Engineer: The target is the bacterial quinol monooxygenase YgiN: MVKLAILAKLEAKPGKENELAELLINALPLVQQELGTVSWYALKLGPTTFGIFDTFESEESRQTHLSGKLVAALMSAADDLFEPEPSIELAEIIAFK

The starting antibody Fv, numbered sequentially along each chain, is: VH: EVQLVESGGGLVQPGGSLRLSCAASGYTFRWHPMHWVRQAPGKGLEWVGMILPVTGYTRFNPNFKDRFTISADTSKNTAYLQMNSLRAEDTAVYYCATGDHGRIAFAYWGQGTLVTVSS VL: DIQMTQSPSSLSASVGDRVTITCKSSQSLYDEDYKGDKLAWYQQKPGKAPKLLIYWASSLESGVPSRFSGSGSGTDFTLTISSLQPEDFATYYCQQQGPLDATFGQGTKVEIK

The two are predicted to dock like this:
Amino acid sequence: MVKLAILAKLEAKPGKENELAELLINALPLVQQELGTVSWYALKLGPTTFGIFDTFESEESRQTHLSGKLVAALMSAADDLFEPEPSIELAEIIAFK
Amino acid sequence: EVQLVESGGGLVQPGGSLRLSCAASGYTFRWHPMHWVRQAPGKGLEWVGMILPVTGYTRFNPNFKDRFTISADTSKNTAYLQMNSLRAEDTAVYYCATGDHGRIAFAYWGQGTLVTVSS
Amino acid sequence: DIQMTQSPSSLSASVGDRVTITCKSSQSLYDEDYKGDKLAWYQQKPGKAPKLLIYWASSLESGVPSRFSGSGSGTDFTLTISSLQPEDFATYYCQQQGPLDATFGQGTKVEIK
């Protein structure tokens, strides 16, 4: 039963929007190996704004995700693809389907 | 260049408290777990605990959970180890250490700060 | 929860000798996501912070001499110094490496005869 989520926002650098989208699409195999990450969604929120929404059953799983290979891939690309570091919001899930 | 600098060590009486600092530079502090490791004189390395600064999430070696806390100030790129109810066996050099997401292992260490718990 | 047991606790060897140090974990350290064993080796000289030698069981850290190598998988790991040099006098530690925890072996002191 999922209890916790992360809501992240990524703002693409000018001209890097498609490359950031492709990075997120191609990240799926990395996150599929994370047993503690129950759901993971890469989102396009606007022309230059992307999001990630993911869900977890425990705080340990959420923290492990933040130290995992997907985050490493995003941080290695940060200077090239998005202007600020991602914003991260930790959330409690109060309802789900 | 990654640098970690511990400070705050010194002489303290049994039952006392001390806060150690680990100032970090040269990398993205908030996204990397920061670990505290100690070494008593003539003894091996002992993991104390960690913090992930972006979230404030901590874990501890069970031997320290009730007496020690770990915190971070991401605006200062600094982690802290708060030690309470100190005992003679807490006498040690205290290191902070971190790695990158690929290696995970502790590629970067501070030089250590000595804590002496003695009457 | 993971326990790390090193052997021997100490050893003496001559310059040029091949030295091996073993490390055993109470649980497998293999990680399917990283496709590697979560095991590191450190060298520590008196009065100094530890220095990373080997990560992911067998990957040599940059700047570490090639006479150092790591091997093993699962629960059994070995650090080898192929030709001991005078500067290799030190204590060596294995470590279960993780982003959220760590466990060190008790150490192996290598003394030069």
């Amino acid at each position: 039963m999922v209890k916790l989520a992360i809501l992240a926002k990524l703002e693409a650098k000018p001209g890097k929007e498609n490359e950031l989208a492709e990075l997120l699409i191609n990240a799926l195999p990395l996150v599929q190996q994370e047993l503690g990450t129950v759901s993971w969604y890469a989102l396009k929120l606007g022309p230059t704004t992307f999001g990630i929404f993911d869900t977890f059953e425990s705080e340990e799983s959420r923290q492990t995700h933040l130290s995992g290979k997907l985050v490493a891939a995003l941080m290695s690309a940060a200077d090239d693809l998005f202007e600020p570091e991602p914003s991260i919001e930790l959330a409690e899930i109060i309802a789900f389907k | 260049e990654v640098q970690l600098v511990e400070s705050g060590g010194g002489l303290v009486q049994p039952g006392g408290s001390l806060r150690l600092s680990c100032a970090a530079s040269g990398y993205t502090f908030r996204w990397h777990p920061m670990h505290w490791v100690r070494q008593a004189p003539g003894k091996g390395l002992e993991w104390v605990g960690m913090i992930l600064p972006v979230t404030g999430y901590t874990r501890f070696n069970p031997n320290f959970k009730d007496r020690f806390t770990i915190s971070a100030d991401t605006s200062k790129n600094t982690a802290y180890l708060q030690m309470n109810s100190l005992r003679a066996e807490d006498t040690a050099v205290y290191y902070c250490a971190t790695g990158d997401h690929g290696r995970i292992a502790f590629a970067y260490w501070g030089q250590g700060t000595l804590v002496t718990v003695s009457s | 929860d993971i326990q790390m047991t090193q052997s021997p606790s100490s050893l003496s060897a001559s310059v040029g000798d091949r030295v091996t140090i073993t490390c055993k974990s109470s649980q497998s350290l293999y990680d399917e996501d990283y496709k590697g064993d979560k095991l590191a080796w450190y060298q520590q000289k008196p009065g100094k912070a530890p220095k990373l030698l080997i990560y992911w069981a067998s990957s040599l850290e940059s700047g570490v001499p090639s006479r150092f190598s790591g091997s093993g998988s699962g629960t059994d790991f070995t650090l080898t110094i192929s030709s001991l040099q005078p500067e290799d006098f030190a204590t060596y530690y294995c470590q279960q490496q993780g982003p959220l925890d760590a466990t060190f072996g008790q150490g192996t002191k290598v003394e030069i005869k």

Analyst: Nothing here has been made or measured; all structures and binding effects are predictions.

Engineer: The first mutant has VH T28V in CDR-H1 and VH R59G in CDR-H2. T28 has no lasting target contact, while R59 forms a salt bridge with target E60. How does predicted binding change?

Analyst: Predicted binding erodes sharply, and the complex cannot be placed reliably. Glycine cannot keep the salt bridge, a plausible cause, though the edits are not separated.

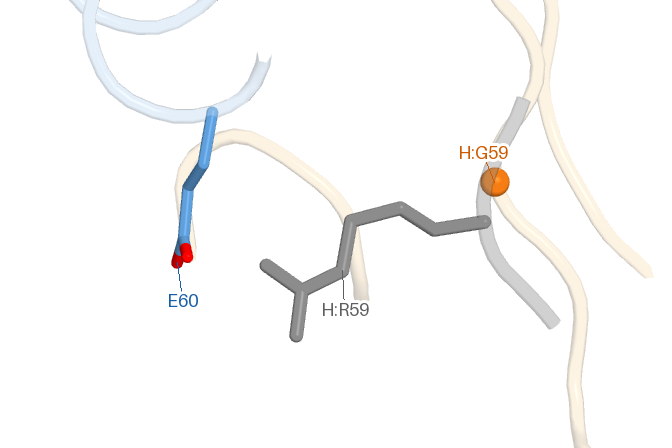
VH R59G near target E60, with the old side chain gray, the new one orange and the target blue. The close-ups each come from a single predicted structure, whose polar contacts are dashed; the text follows the consensus of the predictions, so the two can differ.

Engineer: VL K35, in CDR-L1, makes no persistent contact. Is K35G predicted to bind more strongly?

Analyst: No, it is predicted to bind more weakly, with an uncertain pose. Glycine may loosen the loop carrying VL D33 and Y34, which both touch the target.

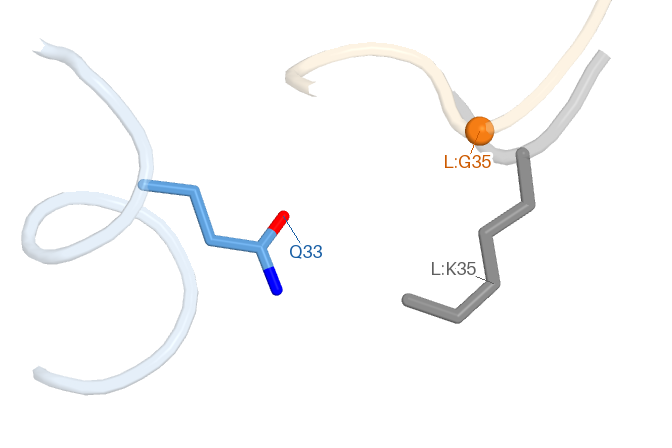
VL K35G overlaid on the reference pose, near target Q33.

Engineer: VH H101, in CDR-H3, rests against target A72. Is H101M expected to strengthen or weaken binding?

Analyst: It is predicted to weaken it, leaving no dependable pose. Flexible methionine may fit this helical surface less well than a flat, polar ring.

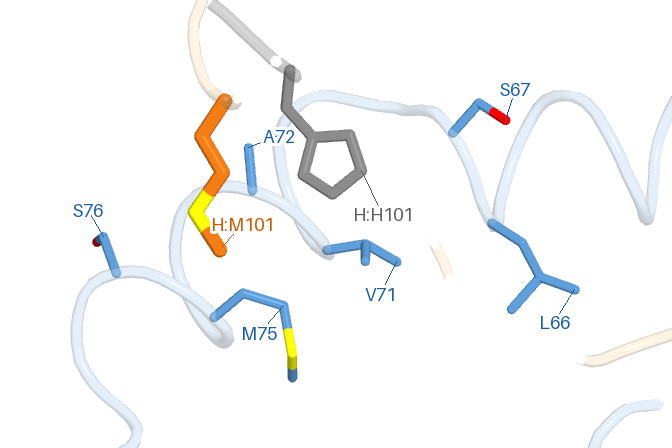
VH H101M overlaid on the reference pose, near target S67, V71, A72 and M75.

Engineer: VH P33 grazes target S67, and VL Y34 lies against target K69. What do VH P33L and VL Y34W do together?

Analyst: Modelled binding falls steeply, and the pose is unresolved. Both side chains grow, so crowding is possible at either site.

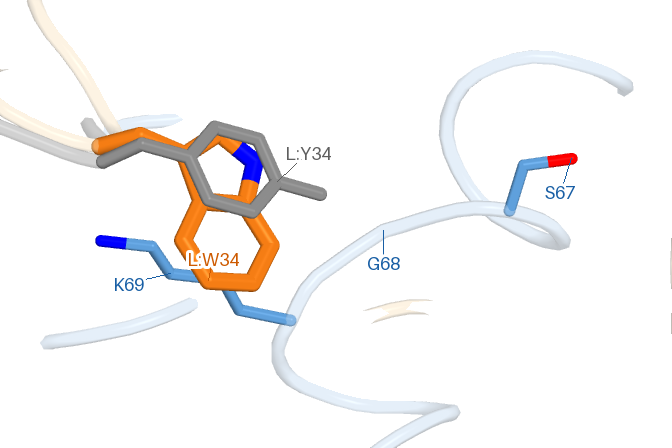
VL Y34W overlaid on the reference pose, near target S67, G68 and K69.

Engineer: Is VH T28N with VH Y57S predicted to bind more strongly? T28 has no regular partner, and Y57 covers target E59 and Q63.

Analyst: No, the prediction is weaker binding and no reliable placement. Serine probably cannot replace the ring's broad contact with the helix, though T28N may contribute.

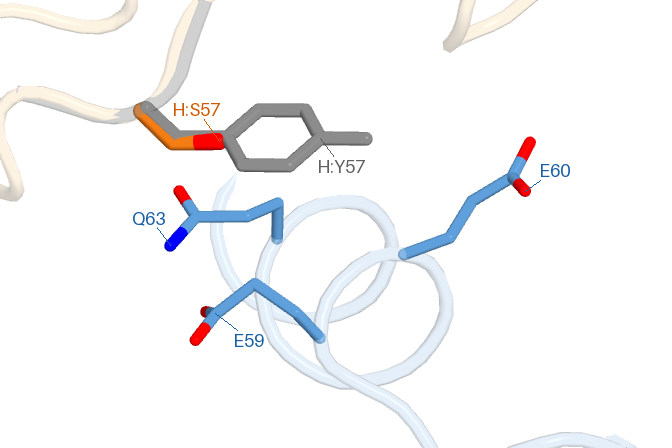
VH Y57S overlaid on the reference pose, near target E59, E60 and Q63.

Engineer: VH I104, in CDR-H3, has no stable target contact. Does I104Q strengthen or weaken the modelled interaction?

Analyst: It is expected to weaken it. The pose is uncertain, and no lost contact explains why.

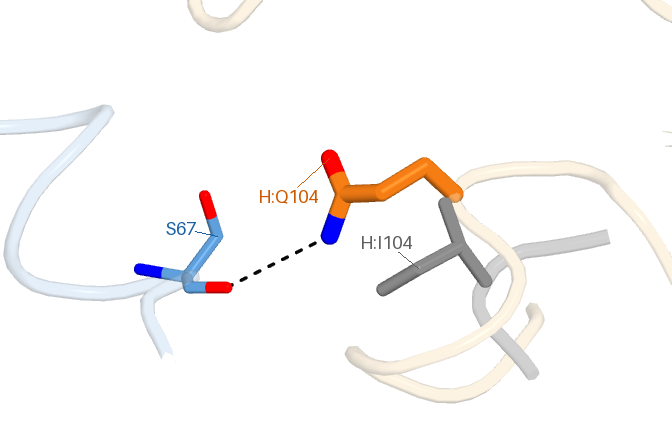
VH I104Q near target S67.

Engineer: How do VH T28R and VH G99F, the latter in CDR-H3, change computed binding? Neither original residue consistently touches the target.

Analyst: They boost predicted binding greatly, and this mutant becomes the reference. R28 forms salt bridges with target D79 and E85, while F99 only brushes target S67. VH W31 trades target V71 for P86, VH V54 meets target I88, and VL P99 meets target T64. A long, positive side chain suits the acidic pair, but this mutant alone cannot divide the credit.

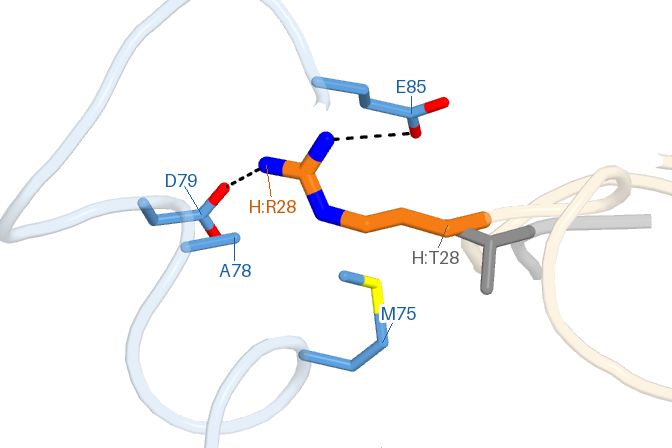
VH T28R near target M75, A78, D79 and E85.

Engineer: VH G102, also in CDR-H3, does not engage the target. Is G102P predicted to bind more strongly?

Analyst: Yes, it is predicted to, and it becomes the reference. Proline makes no lasting contact either, so it may work by stiffening the loop. VH R28 shifts its close contact from target E85 to M75 while keeping both salt bridges, and VH W31 gains target V71 and E85.

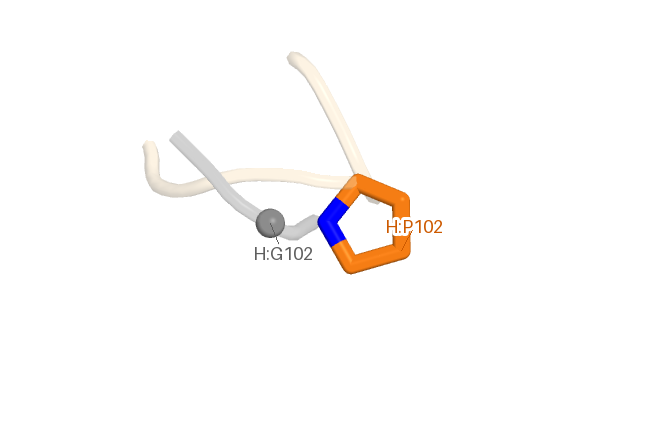
VH G102P, with no target residue close enough to be drawn.

Engineer: VL Y34 touches target K69, and VL L100, in CDR-L3, touches target Q63. Is Y34F with L100V expected to strengthen or weaken binding?

Analyst: It is predicted to weaken it severely, with no trustworthy pose. The lost hydroxyl, valine's shorter reach or both could matter.

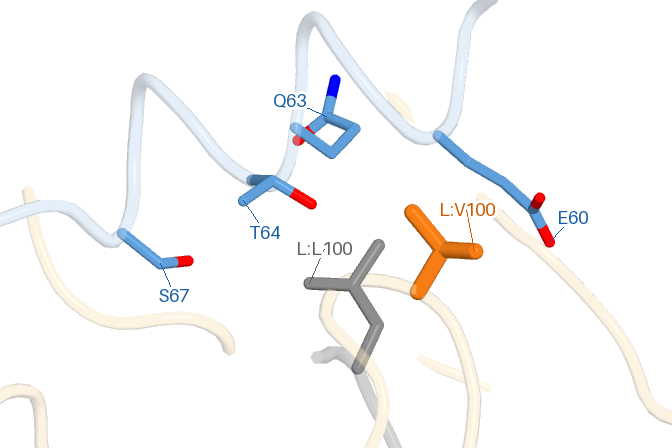
VL L100V near target E60, Q63, T64 and S67.

Engineer: VH L52 sits against target L66, and VL D33 has a backbone hydrogen bond with target K69. What is the effect of VH L52I plus VL D33T?

Analyst: Computed binding declines. I52 touches target Q63 instead, and T33 lies against target Q33 and hydrogen-bonds to its backbone. These contacts apparently do not make up for the leucine pairing and the link to K69.

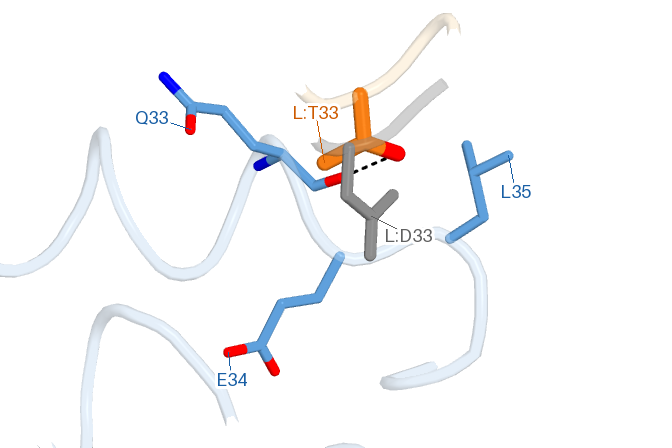
VL D33T near target Q33, E34 and L35.

Engineer: Is VH R28I with VL L100V expected to bind more strongly? R28 touches target M75 and bridges to D79 and E85; L100 meets target Q63.

Analyst: No, it is predicted to bind far more weakly, without a settled pose. Isoleucine cannot form salt bridges, and the shorter valine may add to the loss.

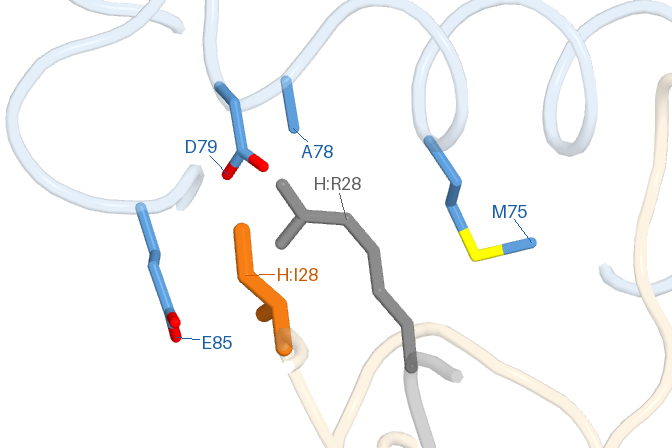
VH R28I near target M75, A78, D79 and E85.

Engineer: VH W31 contacts target V71, M75 and E85, hydrogen-bonding to E85, and VH P33 skims target S67. Do W31F and P33S strengthen or weaken modelled binding?

Analyst: They are predicted to weaken it greatly. F31 contacts target M75 and I88 but has no ring NH to offer E85, and S33 finds no partner. Losing proline may also relax CDR-H1.

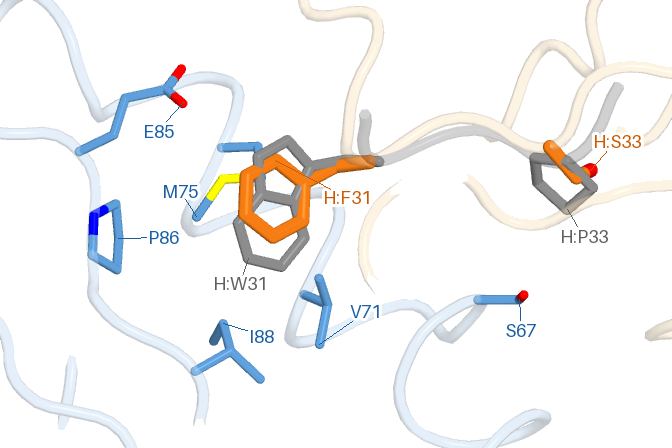
VH W31F and P33S near target S67, V71, M75, E85, P86 and I88.

Engineer: VH T55 hydrogen-bonds to target Q63 and nestles against Q63 and L90, while VL Y34 meets target K69. How do VH T55R and VL Y34N affect computed binding?

Analyst: They erode predicted binding heavily, and the pose becomes unclear. Arginine may be too bulky for threonine's niche, and asparagine offers no ring for lysine to lie against.

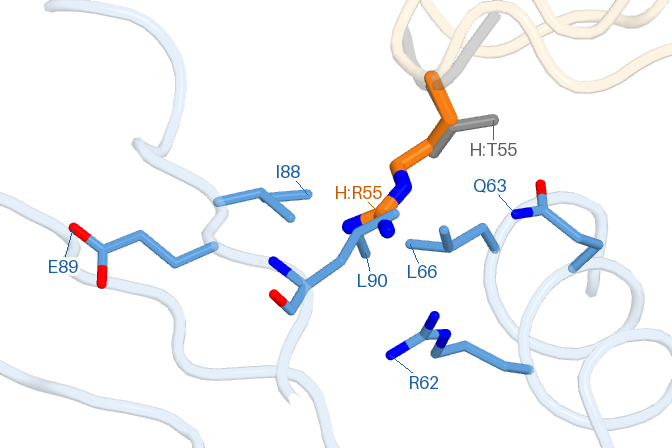
VH T55R overlaid on the reference pose, near target R62, Q63, L66 and L90.

Engineer: VH R30 forms a salt bridge with target E85. Is R30K predicted to bind more strongly?

Analyst: No, its predicted binding is comparable. Lysine keeps the bridge, suggesting that either positive side chain serves. The reference retains arginine.

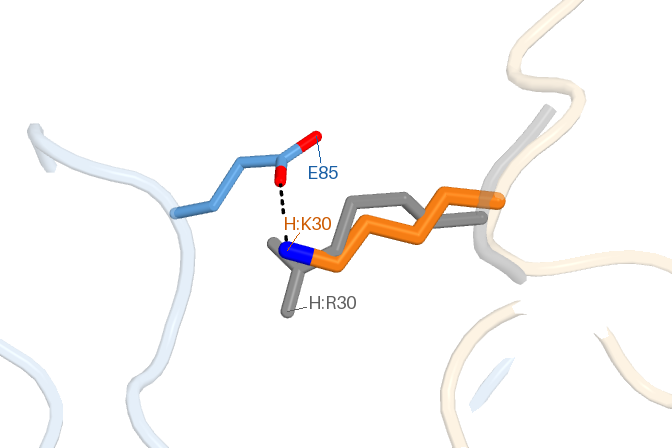
VH R30K near target E85.

Engineer: Is the reversion VH R28T expected to strengthen or weaken binding? The arginine contacts target M75, D79 and E85.

Analyst: It is predicted to weaken it markedly. Threonine reaches none of them, and VH H101 gaining contacts with target S67 and the G68 backbone does not compensate. With VH F99 and P102 still present, this isolates a major role for R28, probably through its salt bridges.

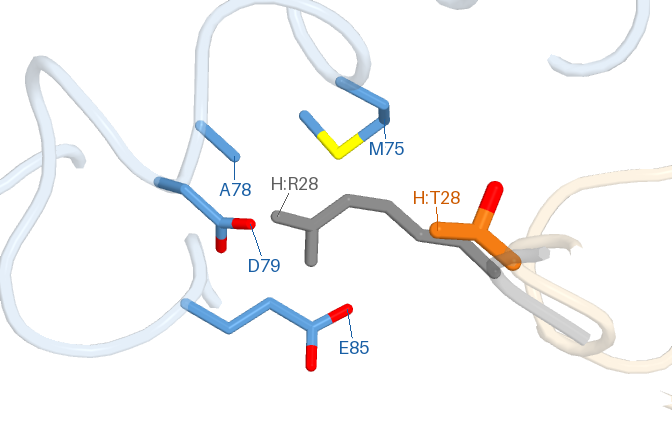
VH R28T near target M75, A78, D79 and E85.

Engineer: VH P33 lightly touches target S67, and VL L100 leans on target Q63. What do VH P33V and VL L100K do?

Analyst: Modelled binding drops sharply. K100 gains a salt bridge with target E60 but leaves Q63, V33 makes no regular contact, and VH W31 loses close contact with target E85. The new charge pair seems insufficient to offset replacing leucine, proline or both.

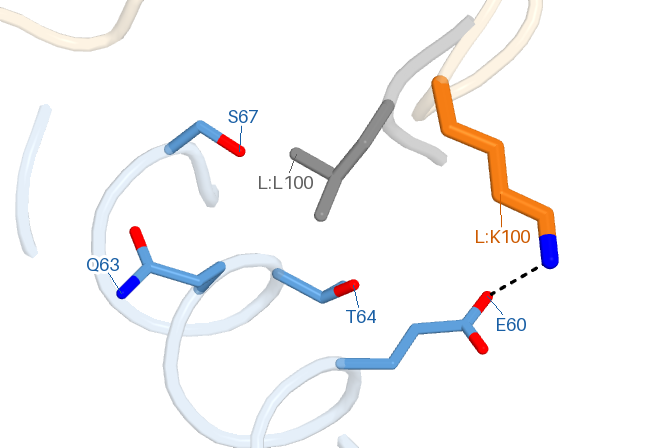
VL L100K near target E60, Q63, T64 and S67.

Engineer: Is VL L100G alone, at that contact with target Q63, predicted to bind more strongly?

Analyst: No, it is expected to bind much more weakly, and no convincing pose emerges. The leucine itself matters, likely by filling space against the helix, though glycine may also loosen the loop.

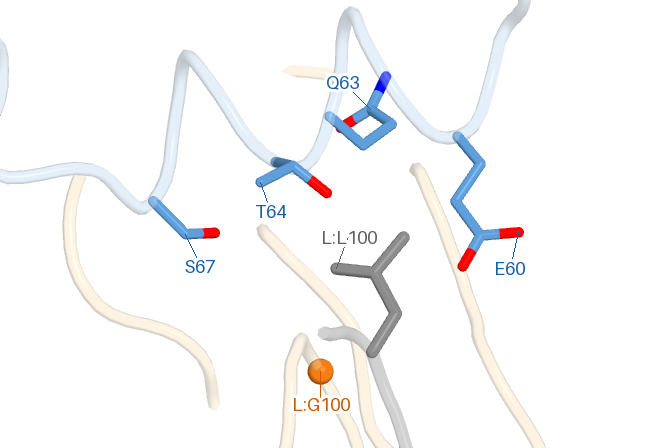
VL L100G near target E60, Q63, T64 and S67.

Engineer: Neither VH I104 nor VL G36, in CDR-L1, holds a target contact. Does VH I104Q with VL G36K strengthen or weaken modelled binding?

Analyst: The pair is predicted to strengthen it and becomes the reference. Q104 hydrogen-bonds to the target S67 backbone, while K36 finds no stable partner. VH R28 gains target A78, and VH W31 loses close contact with target V71 and E85. Since I104Q alone lowered predicted binding in the starting design, its value may depend on K36 or the earlier CDR edits.

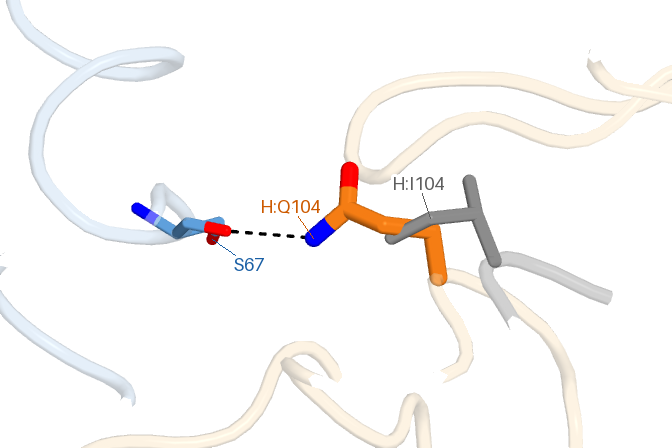
VH I104Q near target S67.

Engineer: Which design is best overall?

Analyst: This reference, carrying VH T28R, G99F, G102P and I104Q with VL G36K. It has a confidently modelled interface and is predicted to bind far better than the start: VH: EVQLVESGGGLVQPGGSLRLSCAASGYRFRWHPMHWVRQAPGKGLEWVGMILPVTGYTRFNPNFKDRFTISADTSKNTAYLQMNSLRAEDTAVYYCATFDHPRQAFAYWGQGTLVTVSS VL: DIQMTQSPSSLSASVGDRVTITCKSSQSLYDEDYKKDKLAWYQQKPGKAPKLLIYWASSLESGVPSRFSGSGSGTDFTLTISSLQPEDFATYYCQQQGPLDATFGQGTKVEIK

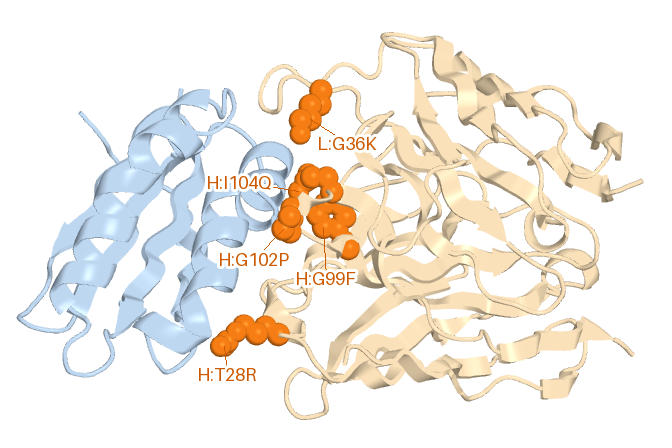
The final complex, with the target pale blue, the binder pale orange and side chains that differ from the start as orange spheres.

Engineer: What does this target want from a binder?

Analyst: The predictions favor positive charge facing target D79 and E85: arginine at VH 28, and arginine or lysine at VH 30. Beside them, VH W31 covers target M75, P86 and I88 while hydrogen-bonding to E85.

Around target Q63 and L66, they favor leucine at VL 100 and VH 52, a small hydrogen-bonding threonine at VH 55 and an aromatic ring at VH 57. Further along, VH H101 meets target A72, VL D33 and Y34 hold target K69, and in this background VH Q104 reaches the target S67 backbone. Proline at VH 102 appears to help indirectly.

They argue against removing the charge at VH 28, shrinking VL L100, or introducing VH M101 or VL G35. Replacing VH P33 or VL Y34 also looks risky, though those edits, like the ones at VH 31, 52, 55 and 57, appear only in pairs.